A cysteine on a beta strand is the most distinctive residue of this binding site, which lies on a DUF393 domain-containing protein from Spartinivicinus. Around it are an isoleucine, a tyrosine and a glutamate, also on strands, with the start of the chain to one side and a helical stretch rich in charged residues to the other. The binder is a nanobody of 126 residues.

Target sequence: MDKIIIYYDAVCPSCQRDQQWFNHVIDKNKIEWCDINENKEALLKAGINPKEALTSLHIQLADGAIVNDIDAYIALLKLSPWLRVIAWVMNFKMIKHYLHIIYQKSVHERLKKSNRLP

Starting nanobody: QVQLVESGGGLVQAGDSLRLSCAASGRTSSIKAMAWFRQAPGKEREFVAAIRLDNLIKYYADSVRGRFTISKDNAKNTVNLRMNSLKSEDTAIYYCAAIDSSDPDEIKRVDAMNYWGQGTQVTVSS

Computed backbone of the complex, before any changes:
Amino acid sequence: MDKIIIYYDAVCPSCQRDQQWFNHVIDKNKIEWCDINENKEALLKAGINPKEALTSLHIQLADGAIVNDIDAYIALLKLSPWLRVIAWVMNFKMIKHYLHIIYQKSVHERLKKSNRLP
Amino acid sequence: QVQLVESGGGLVQAGDSLRLSCAASGRTSSIKAMAWFRQAPGKEREFVAAIRLDNLIKYYADSVRGRFTISKDNAKNTVNLRMNSLKSEDTAIYYCAAIDSSDPDEIKRVDAMNYWGQGTQVTVSS
């Protein structure tokens, strides 16, 4: 059974909270978590730049495609029947644009505070 | 059948490094992950580290995270465990294991492993 692989930053507290939340709302059998800090070789094999993995969420879909940023969150939310409506709203062009800006600013501030800016 | 052969164990001092190797032979095409487990005297066998062979994703027990590195040799069905900053509590028999599943919940479980090696002793003196 092919799972979606979620490449996340396991040392980041907000990322840990996101992981816990996703584990509660999405069927755990559909997803697999991969800590980017211990899996540089796996990232490179998947075609993911390790520095970019720090700045946006990357996931590998069951068919092998790599999706990042807000599109990754949309794909994860679609795995829950309850949250698909939210995913559909997030996929609107203007809303996605604003979410991307907010997301990137939040990531930048977290990395700055932890001295891990690429 | 699959045969697993461990090597590299021995006696070292605390703070030293040691490298274990596990070579898989036989019908290795069914193996999807390889792992290291260890068993200290009087304790149950516990998970140490694992690597999925298809995508090279690695898993570590909390007690070894940051000190041990599991890797796959590109040329062979060989998996290595580099153990740095060894402590006396790392003293154990280290077992190589293999499983025909890539499920993260199964690759960390002793009772899910399909094949076991004979074990290699690692002793860390203070």

Residues are numbered sequentially along each chain, without an antibody numbering scheme. All structures and outcomes here are computed predictions, and none has been confirmed by experiment.

The starting nanobody relies mostly on its CDR2 loop. Arg52 and Tyr59 make polar contacts with the target's Glu32, Ile57 rests against target Ile5 and Cys34, Leu56 lies along target Glu41 and Lys45, and the backbone of Lys58 hydrogen bonds to target Asn39. The framework residues Tyr60 and Arg65 meet target Glu38. From CDR3, Asp103 pairs with target Lys3 and Pro104 leans on Glu32.

Each step makes one or two replacements in the parent sequence, meaning the best design so far, and is judged against it.

## Step 1: Arg52 to Leu

Replacing Arg52 in CDR2 with Leu gives a design that ranks worse. The arginine forms a salt bridge with the target's Glu32, whereas the leucine variant cannot be placed on the target with confidence. Leucine is shorter and uncharged, so the likely cost is leaving that carboxylate without its positive partner. The parent sequence keeps Arg52.

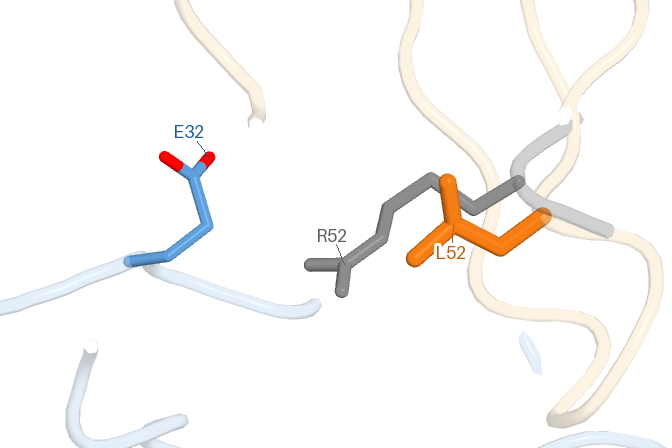
Arg52 to Leu beside target Glu32, with the old side chain in gray, the new one in orange and the target in blue. Only one of the repeated predictions is pictured each time, with dashes for its possible hydrogen bonds; the text goes by what most predictions agree on, which may be fewer bonds.

## Step 2: Lys58 to Thr

With Lys58 in CDR2 changed to Thr, the design ranks about the same. The backbone hydrogen bond to target Asn39 survives, and threonine adds a hydrogen bond of its own to that residue. Elsewhere, the binder's Asp103 loses its salt bridge to target Lys3. The gain and the loss may cancel, and the replacement is not carried forward.

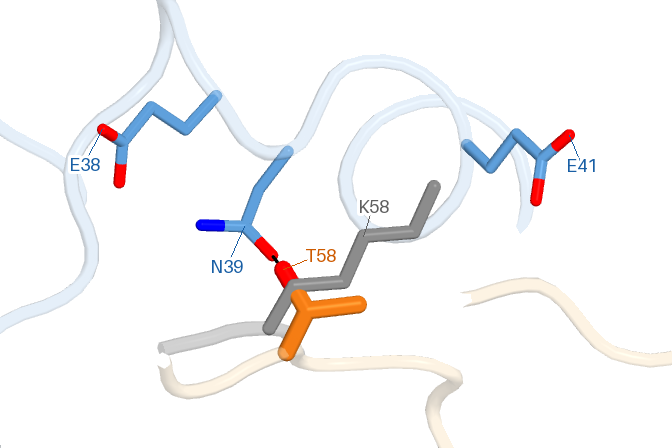
Lys58 to Thr, shown with target Glu38, Asn39 and Glu41.

## Step 3: Lys58 to Val

Changing Lys58 to Val yields a better predicted binder. Both residues make the same backbone hydrogen bond to target Asn39, so the contacts alone do not explain the gain. Valine favors an extended backbone and may steady that bond. Threonine has a similar shape and brings no gain, however, which suggests that valine's nonpolar character also counts. Val58 enters the parent sequence.

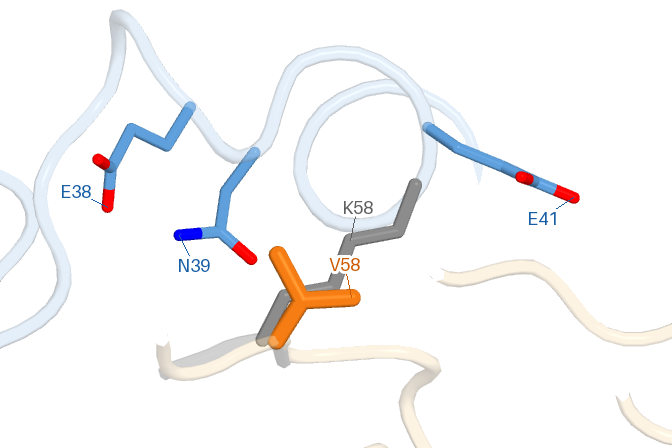
Lys58 to Val next to Glu38, Asn39 and Glu41 of the target.

## Step 4: Ser102 to Asp

Ser102 in CDR3 becomes Asp, and the design ranks worse. Neither side chain holds a lasting contact with the target, so the interface offers no direct explanation. The new charge sits next to the binder's own Asp103 and might shift the loop in this sequence context. Ser102 stays.

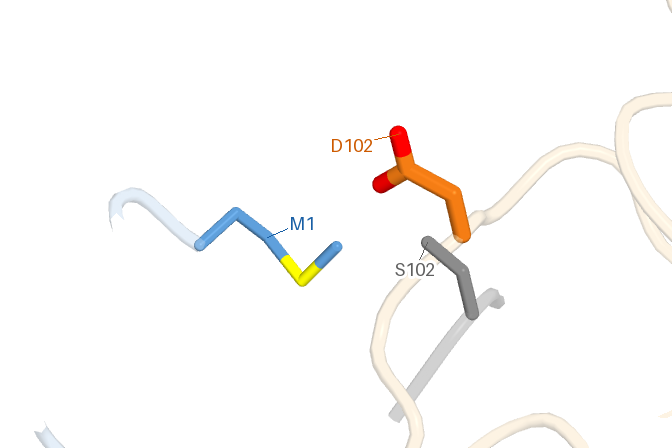
Ser102 to Asp, with target Met1 drawn.

## Step 5: Asp54 to Phe and Tyr59 to Asn

Two CDR2 replacements, Asp54 to Phe and Tyr59 to Asn, together rank better. Position 54 only grazes target Lys45, before and after. Asn59 gives up the tyrosine's hydrogen bond to target Glu32 and finds no steady partner, while the binder's Arg65 stops lying closely against target Glu38.

The design thus improves while shedding contacts, and the contacts cannot say why. Neither replacement can be credited alone, though the Tyr59 hydrogen bond is evidently dispensable in this setting. Both are carried forward.

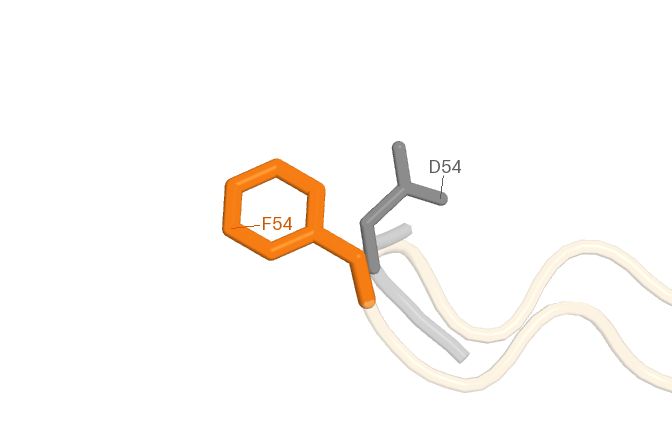
Asp54 to Phe, with no target residue near enough to be drawn.

## Step 6: Phe54 to Trp and Ile57 to Tyr

Changing Phe54 to Trp and Ile57 to Tyr, both in CDR2, makes a far poorer predicted binder. In the parent, Phe54 just brushes target Lys45, while Ile57 sits against target Ile5 and Cys34. The variant has no reliably predicted binding position. A tyrosine ring may be too long for the space the isoleucine fills, but the bulkier tryptophan could share the blame. Both replacements are dropped.

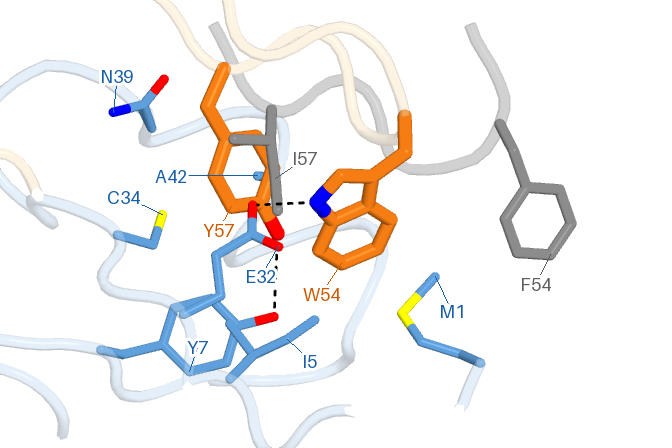
Ile57 to Tyr and Phe54 to Trp, with target residues including Met1, Ile5, Tyr7 and Cys34.

## Step 7: Asn55 to Ser

The design ranks far worse when Asn55 in CDR2 is replaced by Ser. Asparagine lightly touches target Ile5, Ala42 and Lys45, and the shorter serine reaches only Ala42 and Lys45. So small a change in contact hardly accounts for so large a drop. Asparagine often stabilizes tight turns, and it may hold the loop in the shape that presents Leu56 and Ile57 to the target. Asn55 is retained.

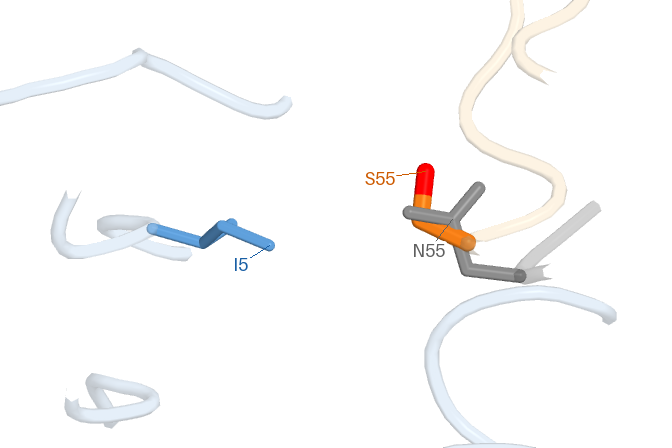
Asn55 to Ser near target Ile5.

## Step 8: Asn59 to Trp

Putting Trp in place of Asn59 in CDR2 gives a better predicted binder. Where asparagine has no steady contact, tryptophan makes a glancing one with target Glu32. The clearer changes are elsewhere: the binder's Phe54 now rests on target Met1, and Arg65 again lies against target Glu38. The large ring may help indirectly, by adjusting how the nanobody sits on the target. Trp59 joins the parent sequence.

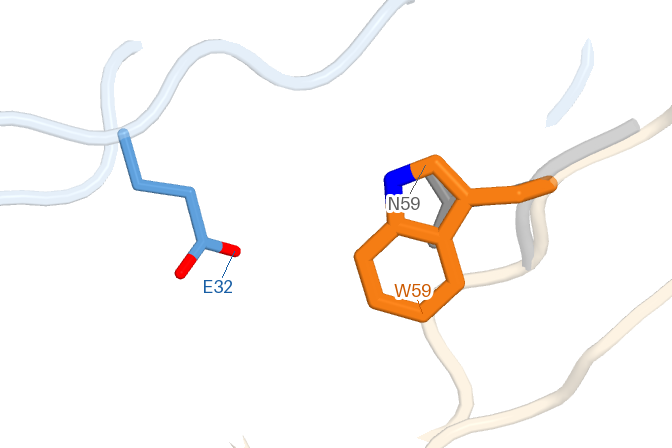
Asn59 to Trp alongside target Glu32.

## Step 9: Leu56 to Phe and Val58 to Ile

Leu56 to Phe combined with Val58 to Ile, both in CDR2, ranks worse. Phenylalanine lies along target Glu41 and Lys45 as leucine does, and isoleucine preserves the backbone hydrogen bond to target Asn39. The salt bridge from the binder's Asp103 to target Lys3, not steady in the current parent, also appears.

Nothing in these contacts explains the decline. Both new side chains are larger, and either might fit less comfortably beside the target's helical stretch. The parent sequence is unchanged.

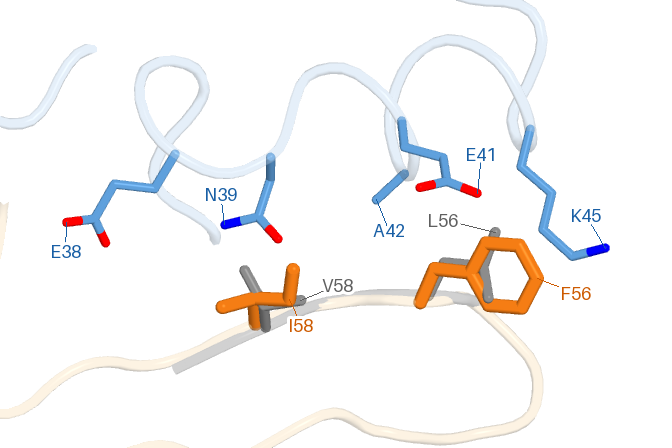
Leu56 to Phe and Val58 to Ile, with target Glu38, Asn39, Glu41, Ala42 and Lys45.

## Step 10: Ser102 to Asp and Pro104 to Ala

In CDR3, Ser102 to Asp and Pro104 to Ala together produce a design that ranks better. Asp102 skims target Met1, where serine has no steady contact, and Ala104 leans on target Glu32 just as proline does. The binder's Arg52 gains a contact with Met1, and Asp103 forms its salt bridge with target Lys3.

Asp102 alone ranks worse in step 4, so its effect may depend on context. Removing proline's rigid ring could let the loop settle toward the start of the target chain. Positions 54 and 59 have also changed since then, however, so alanine cannot take sole credit. Both replacements pass into the parent sequence.

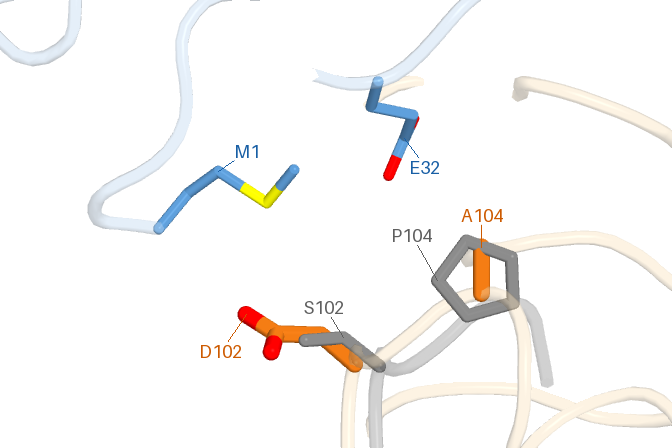
Pro104 to Ala and Ser102 to Asp, shown with target Met1 and Glu32.

## Step 11: Phe54 to Leu and Ala104 to Pro

Replacing Phe54 in CDR2 with Leu and returning Ala104 in CDR3 to Pro makes a poorer predicted binder. Leucine loses the ring's contact with target Met1 and only brushes Lys45. Proline still meets target Glu32, but the bridge between the binder's Asp103 and target Lys3 disappears. This fits the idea that an aromatic ring suits methionine and that alanine frees the loop, though the two effects cannot be separated. Phe54 and Ala104 stay.

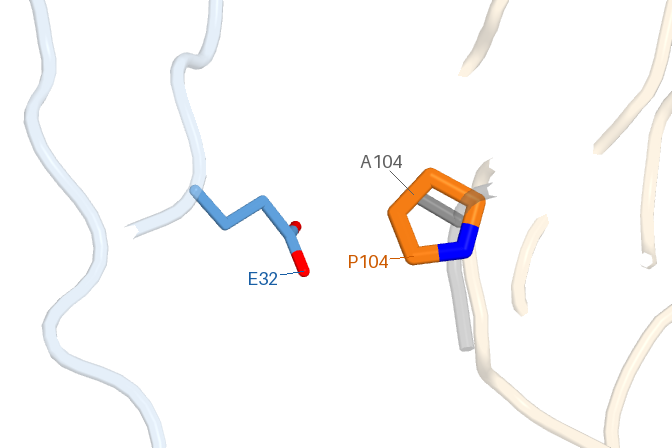
Ala104 to Pro beside target Glu32.

## Step 12: Arg52 to Asn

Arg52 in CDR2 is changed to Asn, and the result ranks far worse. The arginine both pairs with target Glu32 and lies against Met1, while asparagine keeps no steady contact. The binder's Phe54 also leaves Met1 and Arg65 loosens against target Glu38, although Ile57 picks up target Ala42.

A nonpolar and a polar substitute have now each ranked below arginine, suggesting that the position needs its reach and positive charge. Arg52 remains.

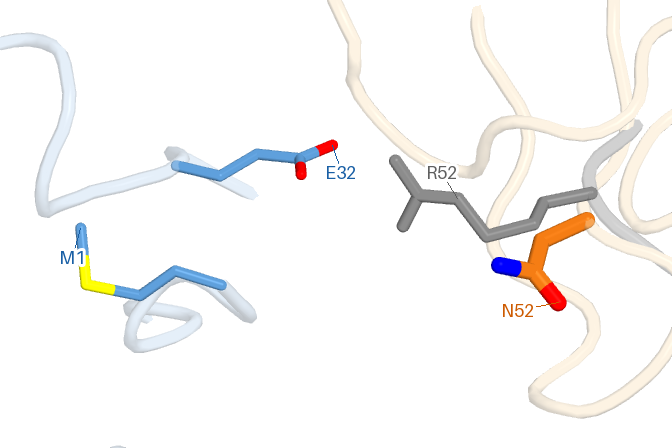
Arg52 to Asn, with Met1 and Glu32 of the target.

## Step 13: Asn55 to Ser and Leu56 to Ile

The CDR2 pair Asn55 to Ser and Leu56 to Ile gives a far poorer predicted binder. In the parent, Asn55 grazes target Ile5, Ala42 and Lys45, and Leu56 covers part of target Glu41 and Lys45. With both replaced, the predicted placement becomes uncertain. Ser55 alone causes a large drop in step 7 and could be enough here, so little can be concluded about Ile56. Neither is kept.

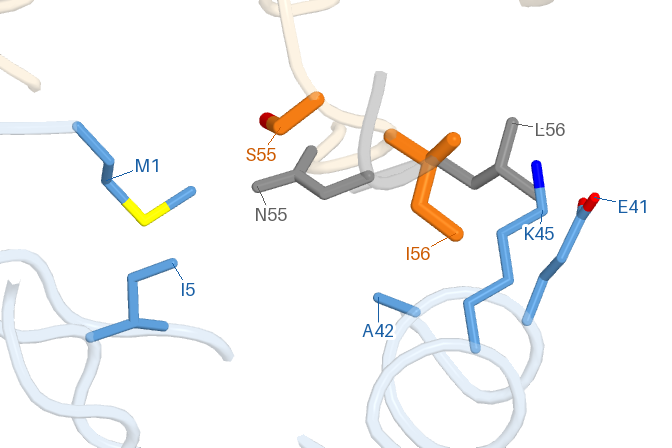
Leu56 to Ile and Asn55 to Ser, with target Met1, Ile5, Glu41, Ala42 and Lys45.

## Step 14: Asp103 to Ser and Ala104 to Ser

When Asp103 and Ala104 in CDR3 both become Ser, the design ranks worse. Ser103 has no charge to pair with target Lys3 and loses steady contact, and Ser104 only skims the target Glu32 that alanine rests against. Either loss could contribute, since serine offers neither aspartate's charge nor alanine's nonpolar surface. The parent keeps both residues.

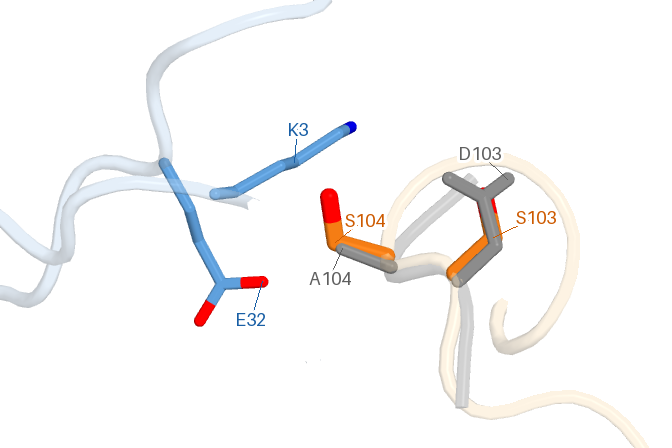
Ala104 to Ser and Asp103 to Ser near target Lys3 and Glu32.

## Step 15: Ile57 to Gln

Replacing Ile57 in CDR2 with Gln leaves a poorer predicted binder. Glutamine still touches target Cys34 and adds a hydrogen bond to the backbone of target Trp33, but it loses the contact with Ile5. The new bond probably does not repay the cost of putting an amide on a nonpolar patch. Ile57 is kept.

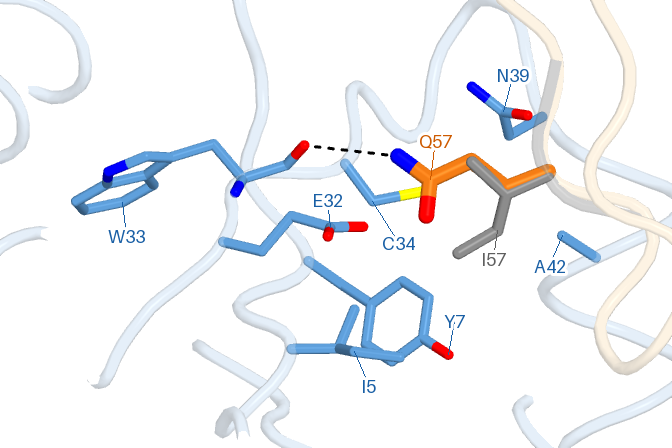
Ile57 to Gln among target residues including Ile5, Trp33 and Cys34.

## The resulting design

The best design is the parent sequence from step 10. It ranks far better than the starting nanobody, and its interface is predicted with confidence. It differs from the start by Asp54 to Phe, Lys58 to Val, Tyr59 to Trp, Ser102 to Asp and Pro104 to Ala.

Final sequence: QVQLVESGGGLVQAGDSLRLSCAASGRTSSIKAMAWFRQAPGKEREFVAAIRLFNLIVWYADSVRGRFTISKDNAKNTVNLRMNSLKSEDTAIYYCAAIDSDDADEIKRVDAMNYWGQGTQVTVSS

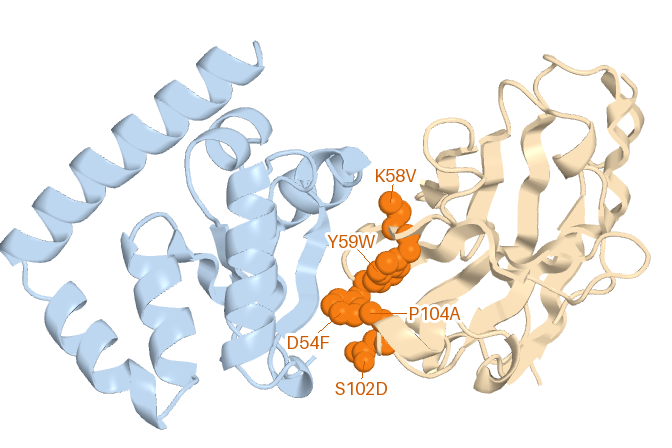
The whole final complex, with the target in pale blue, the binder in pale orange and the side chains that differ from the start as orange spheres.

## What this target wants

The predictions favor a nonpolar center surrounded by matched charges. Binder position 57 suits a compact hydrophobic side chain, isoleucine, against target Ile5 and Cys34. Position 52 calls for arginine, which pairs with target Glu32 and lies against Met1. Asp103 meets target Lys3, and Tyr60 and Arg65 cover target Glu38, although these two framework residues are never varied.

Along the target's helical stretch, the favored designs keep Leu56 on Glu41 and Lys45, with a small nonpolar valine at 58 whose backbone bonds to Asn39. Asn55 matters far more than its light contacts suggest. Tryptophan is preferred to asparagine at 59. Phe54 on target Met1, and Ala104 on target Glu32 accompanied by Asp102, are also favored, but only as parts of combined changes.

The predictions argue against removing the charge at 52, shortening 55 to serine or putting a polar amide at 57. More tentatively, they disfavor larger side chains at 54 and 57 together or at 56 and 58 together, and serines at 103 and 104. An extra hydrogen bond is not enough reason to make a replacement here, since neither Thr58 nor Gln57 improves predicted binding by adding one.